Designing a minibinder against SoxX

The site on the regulatory protein SoxX from Paracoccaceae posed a problem of mixed chemistry. Aromatic and aliphatic side chains lay beside acidic residues and the polar backbone of a strand, so a binder had to cover a greasy surface while accommodating groups that normally bond with water. All structures and binding effects described here came from prediction rather than measurement.

Target sequence: MADPAGGLRLLMIEQSGCSYCVAFNRDIAPIYEKTELGAAAPLFHADLREDMPDGVSLASKPFVTPTFILIGPDGQELSRLTGFPGEDFFWPFVEDMITQAQESLDQSALN

Starting binder: GPAGYYLAGNGDPDDPKSYSPEALAEIAAYAEFLRRELREEGSAMTPMTRRLYRRMIERLDRLLRAA

Predicted complex (target, then binder):
């Protein structure tokens, strides 16, 4: 049976002049991409002032950068984390985010 | 609403005493920001976001009480 793992993506909303976005992309993003969380929900990026990537449907317009939005396999927003809470809390928060979504998708995938 | 936060000078969550007063103030401000977002924008949030915010607030409050 093919692995259903390609369903989740983590969208980072960013903008020019966002120092927290710069720090995240320098210090955390390269590590995230190498983790099991990053494999489960690969990181991608959009600019706050531009249209969202094709096929992405958000629950509401973001106003803050960075904002991290978990995107499901049909392109819909499942959850979001507004702001960057620092390294100590980013990891457990994003783990909660992704685990919750995986449980929901696993039940849907049994159809 | 408020801009995103970066909690500079993070300590060890398993040792709340490791956080500086400045870091604790930032953590408290972030917890209050999350409360305000949940209160004022909760109806526009997905159910998963509301659950995540409650868990995040609980974690931050526990740390602040133990510090």
């Amino acid at each position: 049976m093919a692995d259903p793992a390609g369903g989740l993506r983590l969208l980072m909303i960013e903008q020019s002049g966002c120092s927290y976005c710069v720090a995240f992309n320098r210090d955390i993003a390269p590590i995230y991409e190498k983790t099991e969380l990053g494999a489960a929900a690969p990181l991608f990026h959009a600019d706050l002032r531009e249209d969202m990537p094709d096929g992405v449907s958000l629950a509401s317009k973001p106003f803050v950068t960075p904002t991290f939005i978990l995107i499901g396999p049909d392109g819909q927003e499942l959850s979001r984390l507004t702001g960057f809470p620092g390294e100590d809390f980013f990891w457990p928060f994003v783990e909660d985010m992704i685990t919750q979504a995986q449980e929901s998708l696993d039940q849907s995938a049994l159809n | 609403g408020p801009a995103g936060y970066y909690l500079a000078g993070n300590g060890d969550p398993d040792d709340p005493k490791s956080y500086s007063p400045e870091a604790l103030a930032e953590i408290a401000a972030y917890a209050e920001f999350l409360r305000r977002e949940l209160r004022e924008e909760g109806s526009a949030m997905t159910p998963m976001t509301r659950r995540l915010y409650r868990r995040m607030i609980e974690r931050l409050d526990r740390l602040l009480r133990a510090a």

The binder's third helix lay across target L78, L81, F89, F93 and M97, with salt bridges to target D96. Its other helices and a loop reached the region from target F84 to F89. Each candidate was made from the best design so far, called the baseline, and compared with it. Below, residues belong to the binder unless marked as the target's.

1. M56->F replaced a third-helix methionine that rested against target L81 and F93. The candidate was inferior by the score. The ring reached target P85, F89 and F93 but left target L81, and R59 lost its salt bridge to target D96. A rigid ring probably fitted this space less well than a flexible chain.

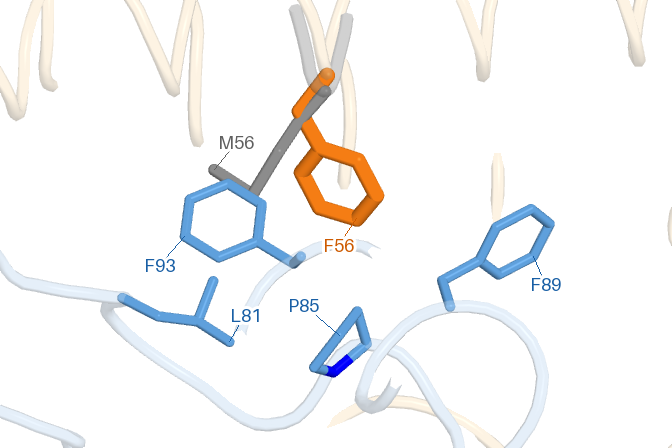
M56->F is shown with target L81, P85, F89 and F93, with the old side chain gray, the new one orange and target residues blue. In every panel, a dashed line is a polar contact in that particular model; the text counts only contacts that most of the models share.

2. N10->R, I27->F and M48->S were combined. Loop residue N10 had grazed target D88, I27 in the second helix had met target F89, and M48 in the third had covered target L78, Q100 and A101. The calculation was essentially indifferent, and the baseline stayed. R10 and F27 kept similar contacts, while serine made only glancing ones. A new hydrogen bond from R51 to target Q100 may have helped offset that loss.

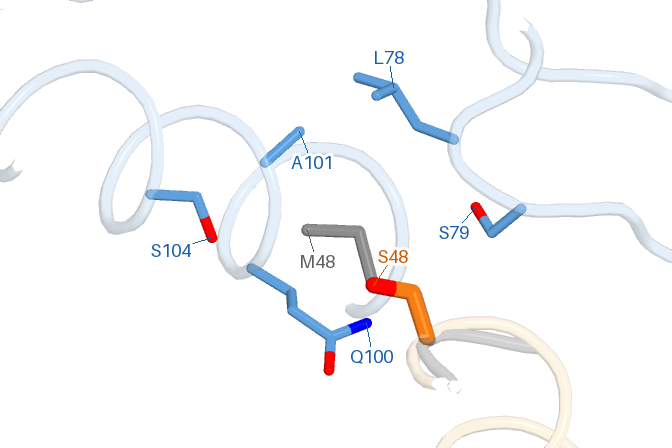
M48->S is shown with target L78, S79, Q100, A101 and S104.

3. G4->L, Y19->R and T49->D came next. G4 had brushed target Y20 and V64, Y19 had hydrogen-bonded to target D88, and T49 had touched target S79 while bonding to the backbone of target R80. The calculation strongly disfavored the candidate. The binder adopted a different pose, with no steady contact from L4 or R19. D49 lay near target D96, suggesting charge repulsion as one cause.

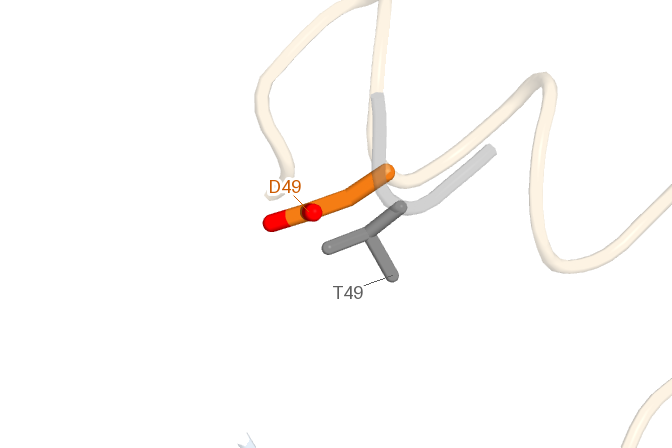
T49->D is shown with the old binder laid onto the new pose.

4. A3->G and Y5->F in the first helix accompanied T49->I. A3 had lightly touched target V64, Y5 had skimmed target Y20, G83 and F84, and T49 had bonded to the target strand. This candidate was far inferior by the score, and no reliable pose emerged. Isoleucine lacks threonine's hydroxyl and glycine can loosen a helix, so either might have contributed.

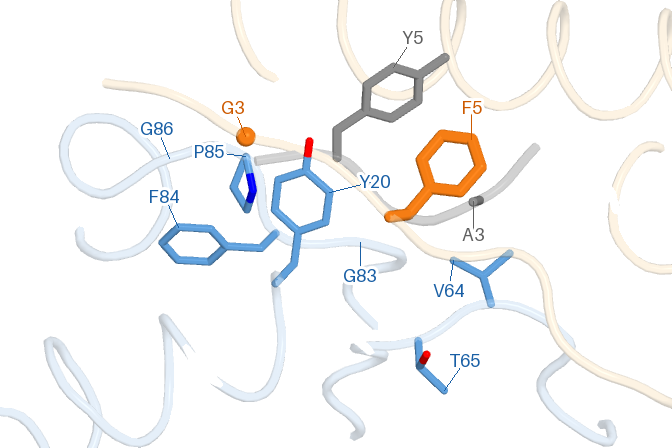
Y5->F and A3->G are shown with target residues including Y20, V64, G83 and F84.

5. M56->R put a charged side chain where methionine had contacted target L81 and F93. The calculation favored it, and it became the baseline. R56 preserved both contacts and added a hydrogen bond to the backbone of target R80, while L52 gained target Q100. Arginine's flexible stem apparently did the work of methionine while its polar tip bonded to the strand, which phenylalanine's ring could not do.

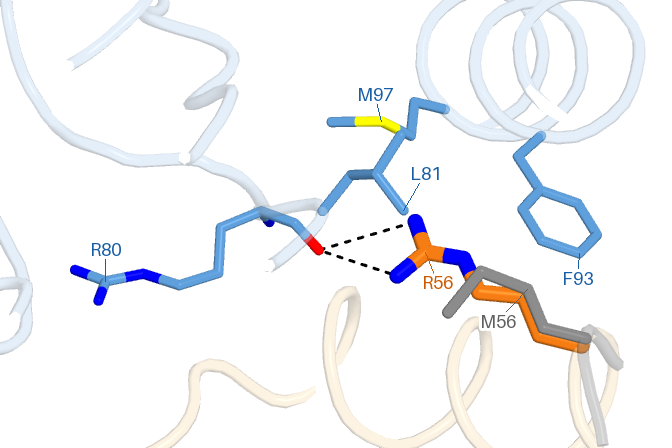
M56->R is shown with target R80, L81, F93 and M97.

6. I27->M, L52->A and R56->D were made together. I27 had contacted target F89, L52 had lain against target D96, M97 and Q100, and R56 had spanned target R80, L81 and F93. By the score, the result was far inferior. The binder could not be placed with confidence. Shortening the central side chains plausibly removed packing and the backbone bond, although no mutation was isolated.

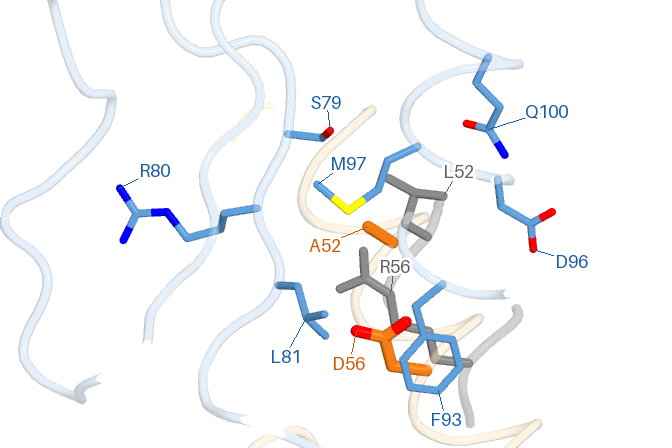
L52->A and R56->D are shown with target S79, R80, L81, F93, D96, M97 and Q100.

7. G11->I and D14->N altered a loop, and L63->F altered the third helix. G11 had made a backbone hydrogen bond to target D88, D14 had no steady partner, and L63 had touched target F89. The candidate was superior by the score, and all three mutations were carried forward. In a shifted pose, binder F63 met target F89 and R59 regained target F93, while neither new loop residue held a contact. Aromatic packing may have helped, but its share could not be separated.

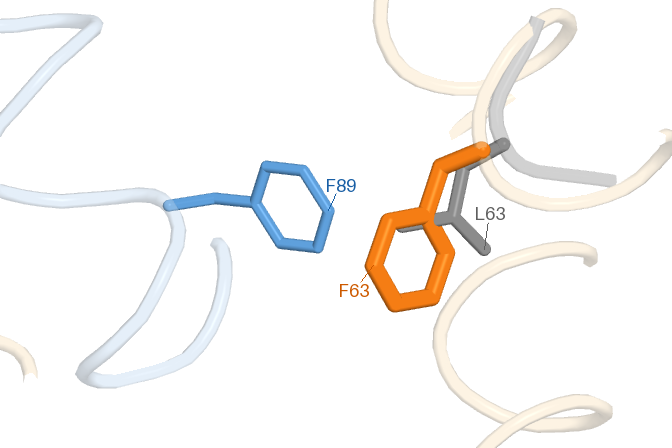
L63->F is shown with target F89.

8. R55->K exchanged the third-helix residue that formed a salt bridge with target D96. The candidate was about level by the score and was not adopted. Lysine kept the bridge and lay against the same aspartate, suggesting that either positive side chain could serve.

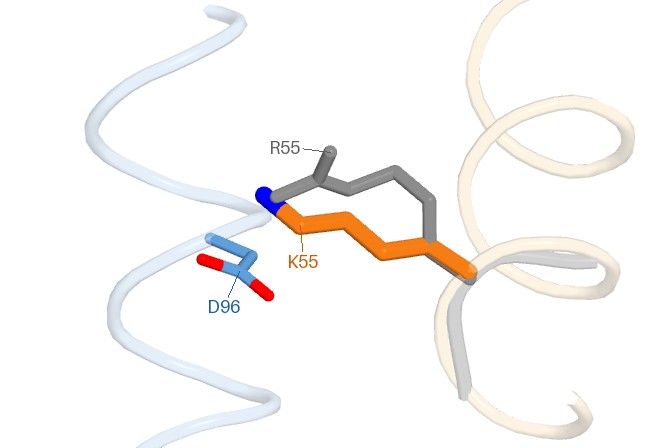
R55->K is shown with target D96.

9. M48->F, T49->H and L52->I reshaped the start of the third helix. M48 had contacted target L78 and Q100, T49 the backbone of target R80, and L52 target D96, M97 and Q100. The combination was heavily disfavored. The pose shifted, and although F48 added target S79 and A101, H49 bonded to target S79 instead of R80 and I52 kept only target Q100. T46 and Y53 lost their hydrogen bonds to target L78 and T82, respectively. The larger rings may have pushed the binder out of alignment with the strand.

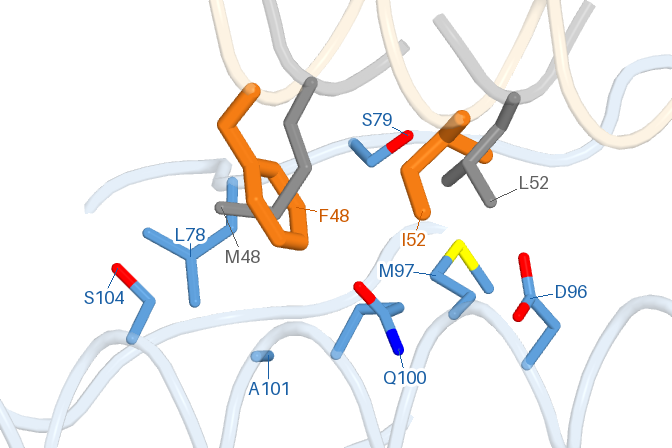
M48->F and L52->I are shown with target L78, S79, D96, M97, Q100, A101 and S104.

10. I27->W, Y30->S and R59->W redistributed aromatic bulk. I27 had touched target F89, Y30 had rested on target P85 and bonded to the backbone of target T82, and R59 had met target P92 and F93. The candidate proved far inferior by the score. Neither tryptophan found a steady contact in the shifted pose, S30 touched target F89, and the hydrogen bonds from Y19 and Y53 disappeared. Both added bulk and the loss of tyrosine's reach were plausible causes.

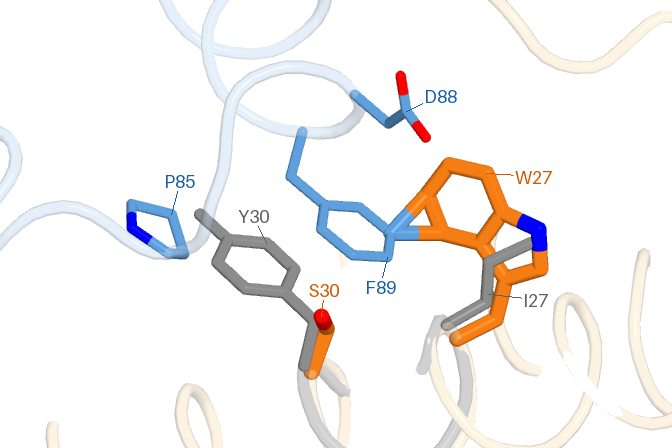
Y30->S and I27->W are shown with target P85, D88 and F89, with the old binder laid onto the new pose.

11. F33->Q changed a second-helix residue that leaned on target T82. The calculation strongly disfavored this single mutation. Glutamine made no lasting contact, and Y53 lost its hydrogen bond to target T82, although R59 gained a salt bridge to target D96. The phenyl ring probably both covered the threonine and helped position Y53.

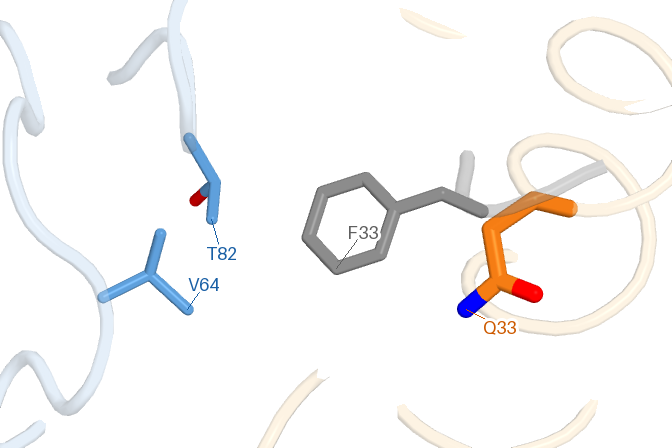
F33->Q is shown with target V64 and T82.

12. Y6->L, R55->Y and L60->M were combined. Y6 had no steady target contact in this baseline, R55 had paired with target D96, and L60 had sat against target F89 and F93. The candidate was far inferior by the score and yielded no dependable pose. Losing the charge that lysine had preserved was one possible reason, but the other mutations could also have been responsible.

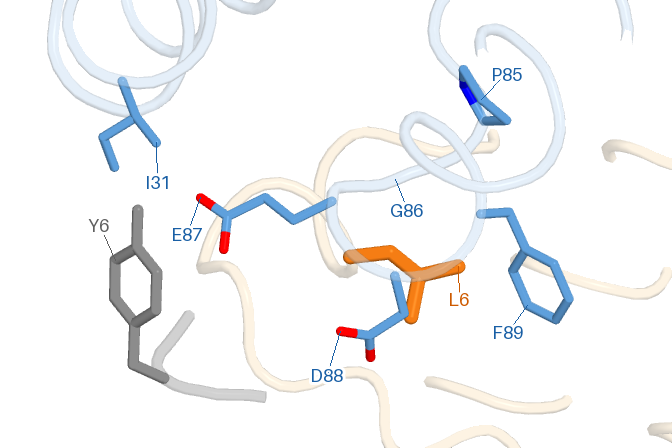
Y6->L is shown with target I31 and P85 through F89, with the variant laid onto the earlier design's pose.

13. G9->A, F33->M and R56->M followed. Loop residue G9 had no steady partner, F33 had covered target T82, and R56 had bonded to the backbone of target R80 while touching target L81 and F93. The calculation disfavored the set. A9 remained unengaged and both methionines retained the packing, but the backbone bond was gone. This agreed with candidate 5, though the reversion may not have been the only cost.

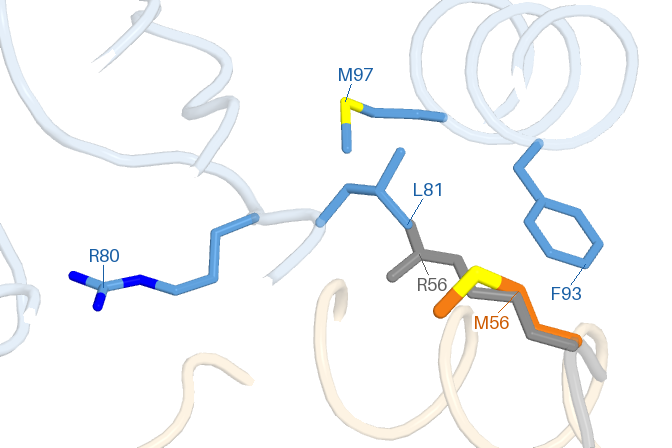
R56->M is shown with target R80, L81, F93 and M97.

14. A3->P changed a first-helix residue with no steady target contact. The calculation found little difference, so the baseline was retained. Proline grazed target F84 and Y5 met target P85, while L52 left target Q100. Proline is often tolerated at the beginning of a helix, which may explain the neutral result.

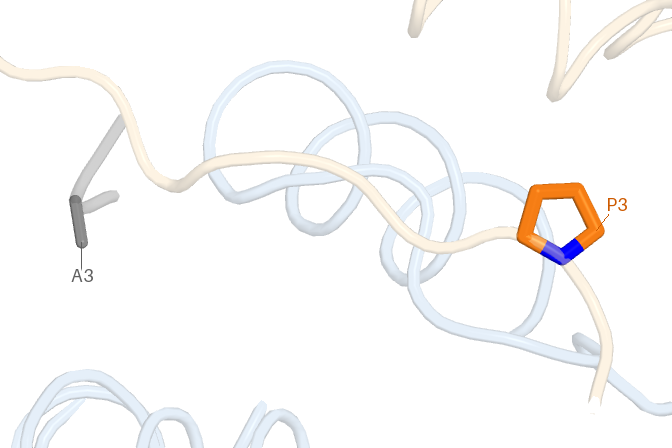
A3->P is shown with the old binder laid onto the new pose.

15. A44->K, L52->I and F63->L were introduced together. A44 had skimmed target A59 and S60, L52 had contacted target D96, M97 and Q100, and binder F63 had met target F89. The result was strongly disfavored. K44 and L63 kept the same partners, but the pose shifted, I52 lost target D96, and Y19 lost its bond to target D88. As in candidate 9, isoleucine's branching near the backbone may have fitted poorly, though removing the ring at position 63 confounded that reading.

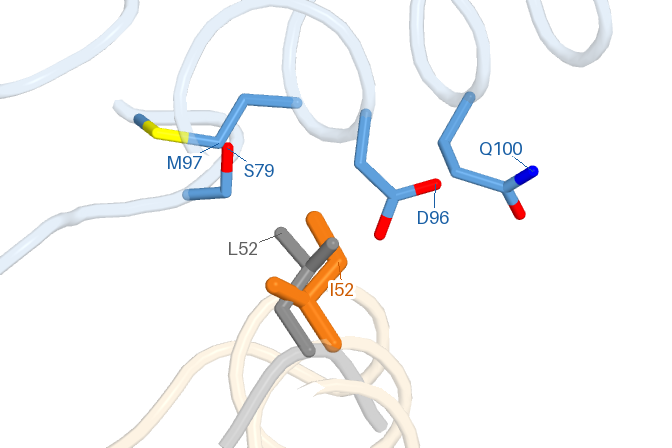
L52->I is shown with target S79, D96, M97 and Q100.

16. A8->G, P13->F and F33->Y came next. A8 in the first helix had no steady contact, loop residue P13 had rested on target D88, and F33 on target T82. By the score this candidate was far inferior, and its pose was too uncertain to explain why. Glycine and the loss of proline might have loosened the binder, or the added hydroxyl might have lacked room.

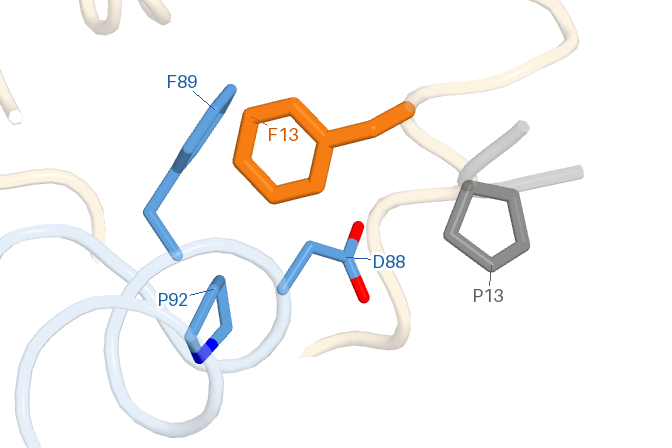
P13->F is shown with target D88, F89 and P92, with the variant laid onto the earlier design's pose.

17. I27->V, E41->R and R59->I altered the second and third helices. I27 had touched target F89, E41 had no steady partner, and R59 had lain against target P92 and F93. The calculation favored the candidate, and all three mutations were kept. V27 retained target F89, R41 reached target F63, I59 settled against target F89 and F93, and Y30 gained target F84. A compact hydrophobic residue probably suited the aromatic patch, but the gain belonged to the set as a whole.

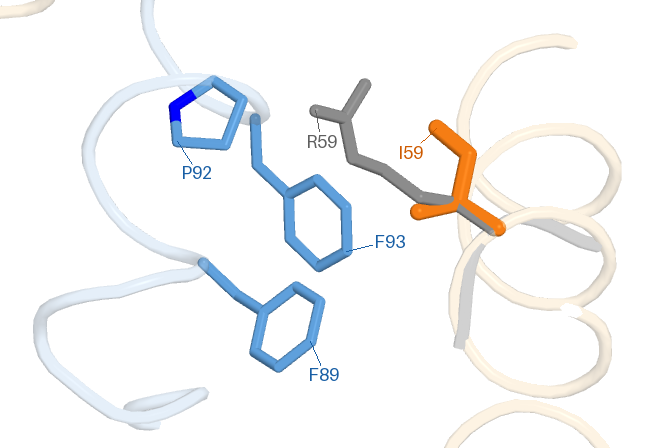
R59->I is shown with target F89, P92 and F93.

Candidate 17 was the best design overall, far superior to the start by the score and with a confidently predicted interface. It carried G11->I, D14->N, I27->V, E41->R, M56->R, R59->I and L63->F.

Final binder: GPAGYYLAGNIDPNDPKSYSPEALAEVAAYAEFLRRELRERGSAMTPMTRRLYRRRIEILDRFLRAA

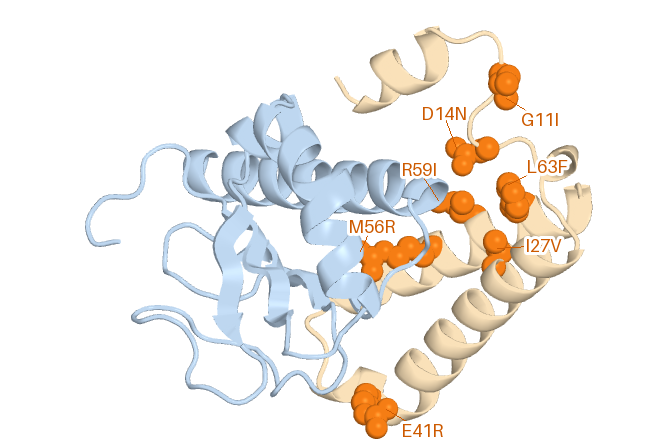
The final complex is shown with the target pale blue, the binder pale orange and side chains that differ from the start as orange spheres.

The predictions favored a binder that combined hydrogen bonds along the target strand with hydrophobic cover beside it. T46 bonded to the backbone of target L78, T49 and R56 to that of target R80, and Y30 and Y53 to target T82. The clearest evidence came from single mutations, which favored arginine at position 56 for its long stem and bonding tip, as the contacts suggested, and phenylalanine over glutamine at position 33.

In the favored arrangement, nonpolar V27, I59, L60 and F63 of the binder surrounded the patch formed by target F89 and F93, while L52 covered target M97. The acidic residues had polar partners: Y19 for target D88, and either arginine or lysine at position 55 for target D96.

The predictions argued against phenylalanine at position 56 and glutamine at position 33. Every candidate that replaced T49 or L52 was also strongly disfavored, as were those that put aspartate at position 49 or 56, although these always carried other mutations. Extra bulk brought no dependable gain in predicted binding, and the favored changes left the hydrogen bonds to the target strand intact.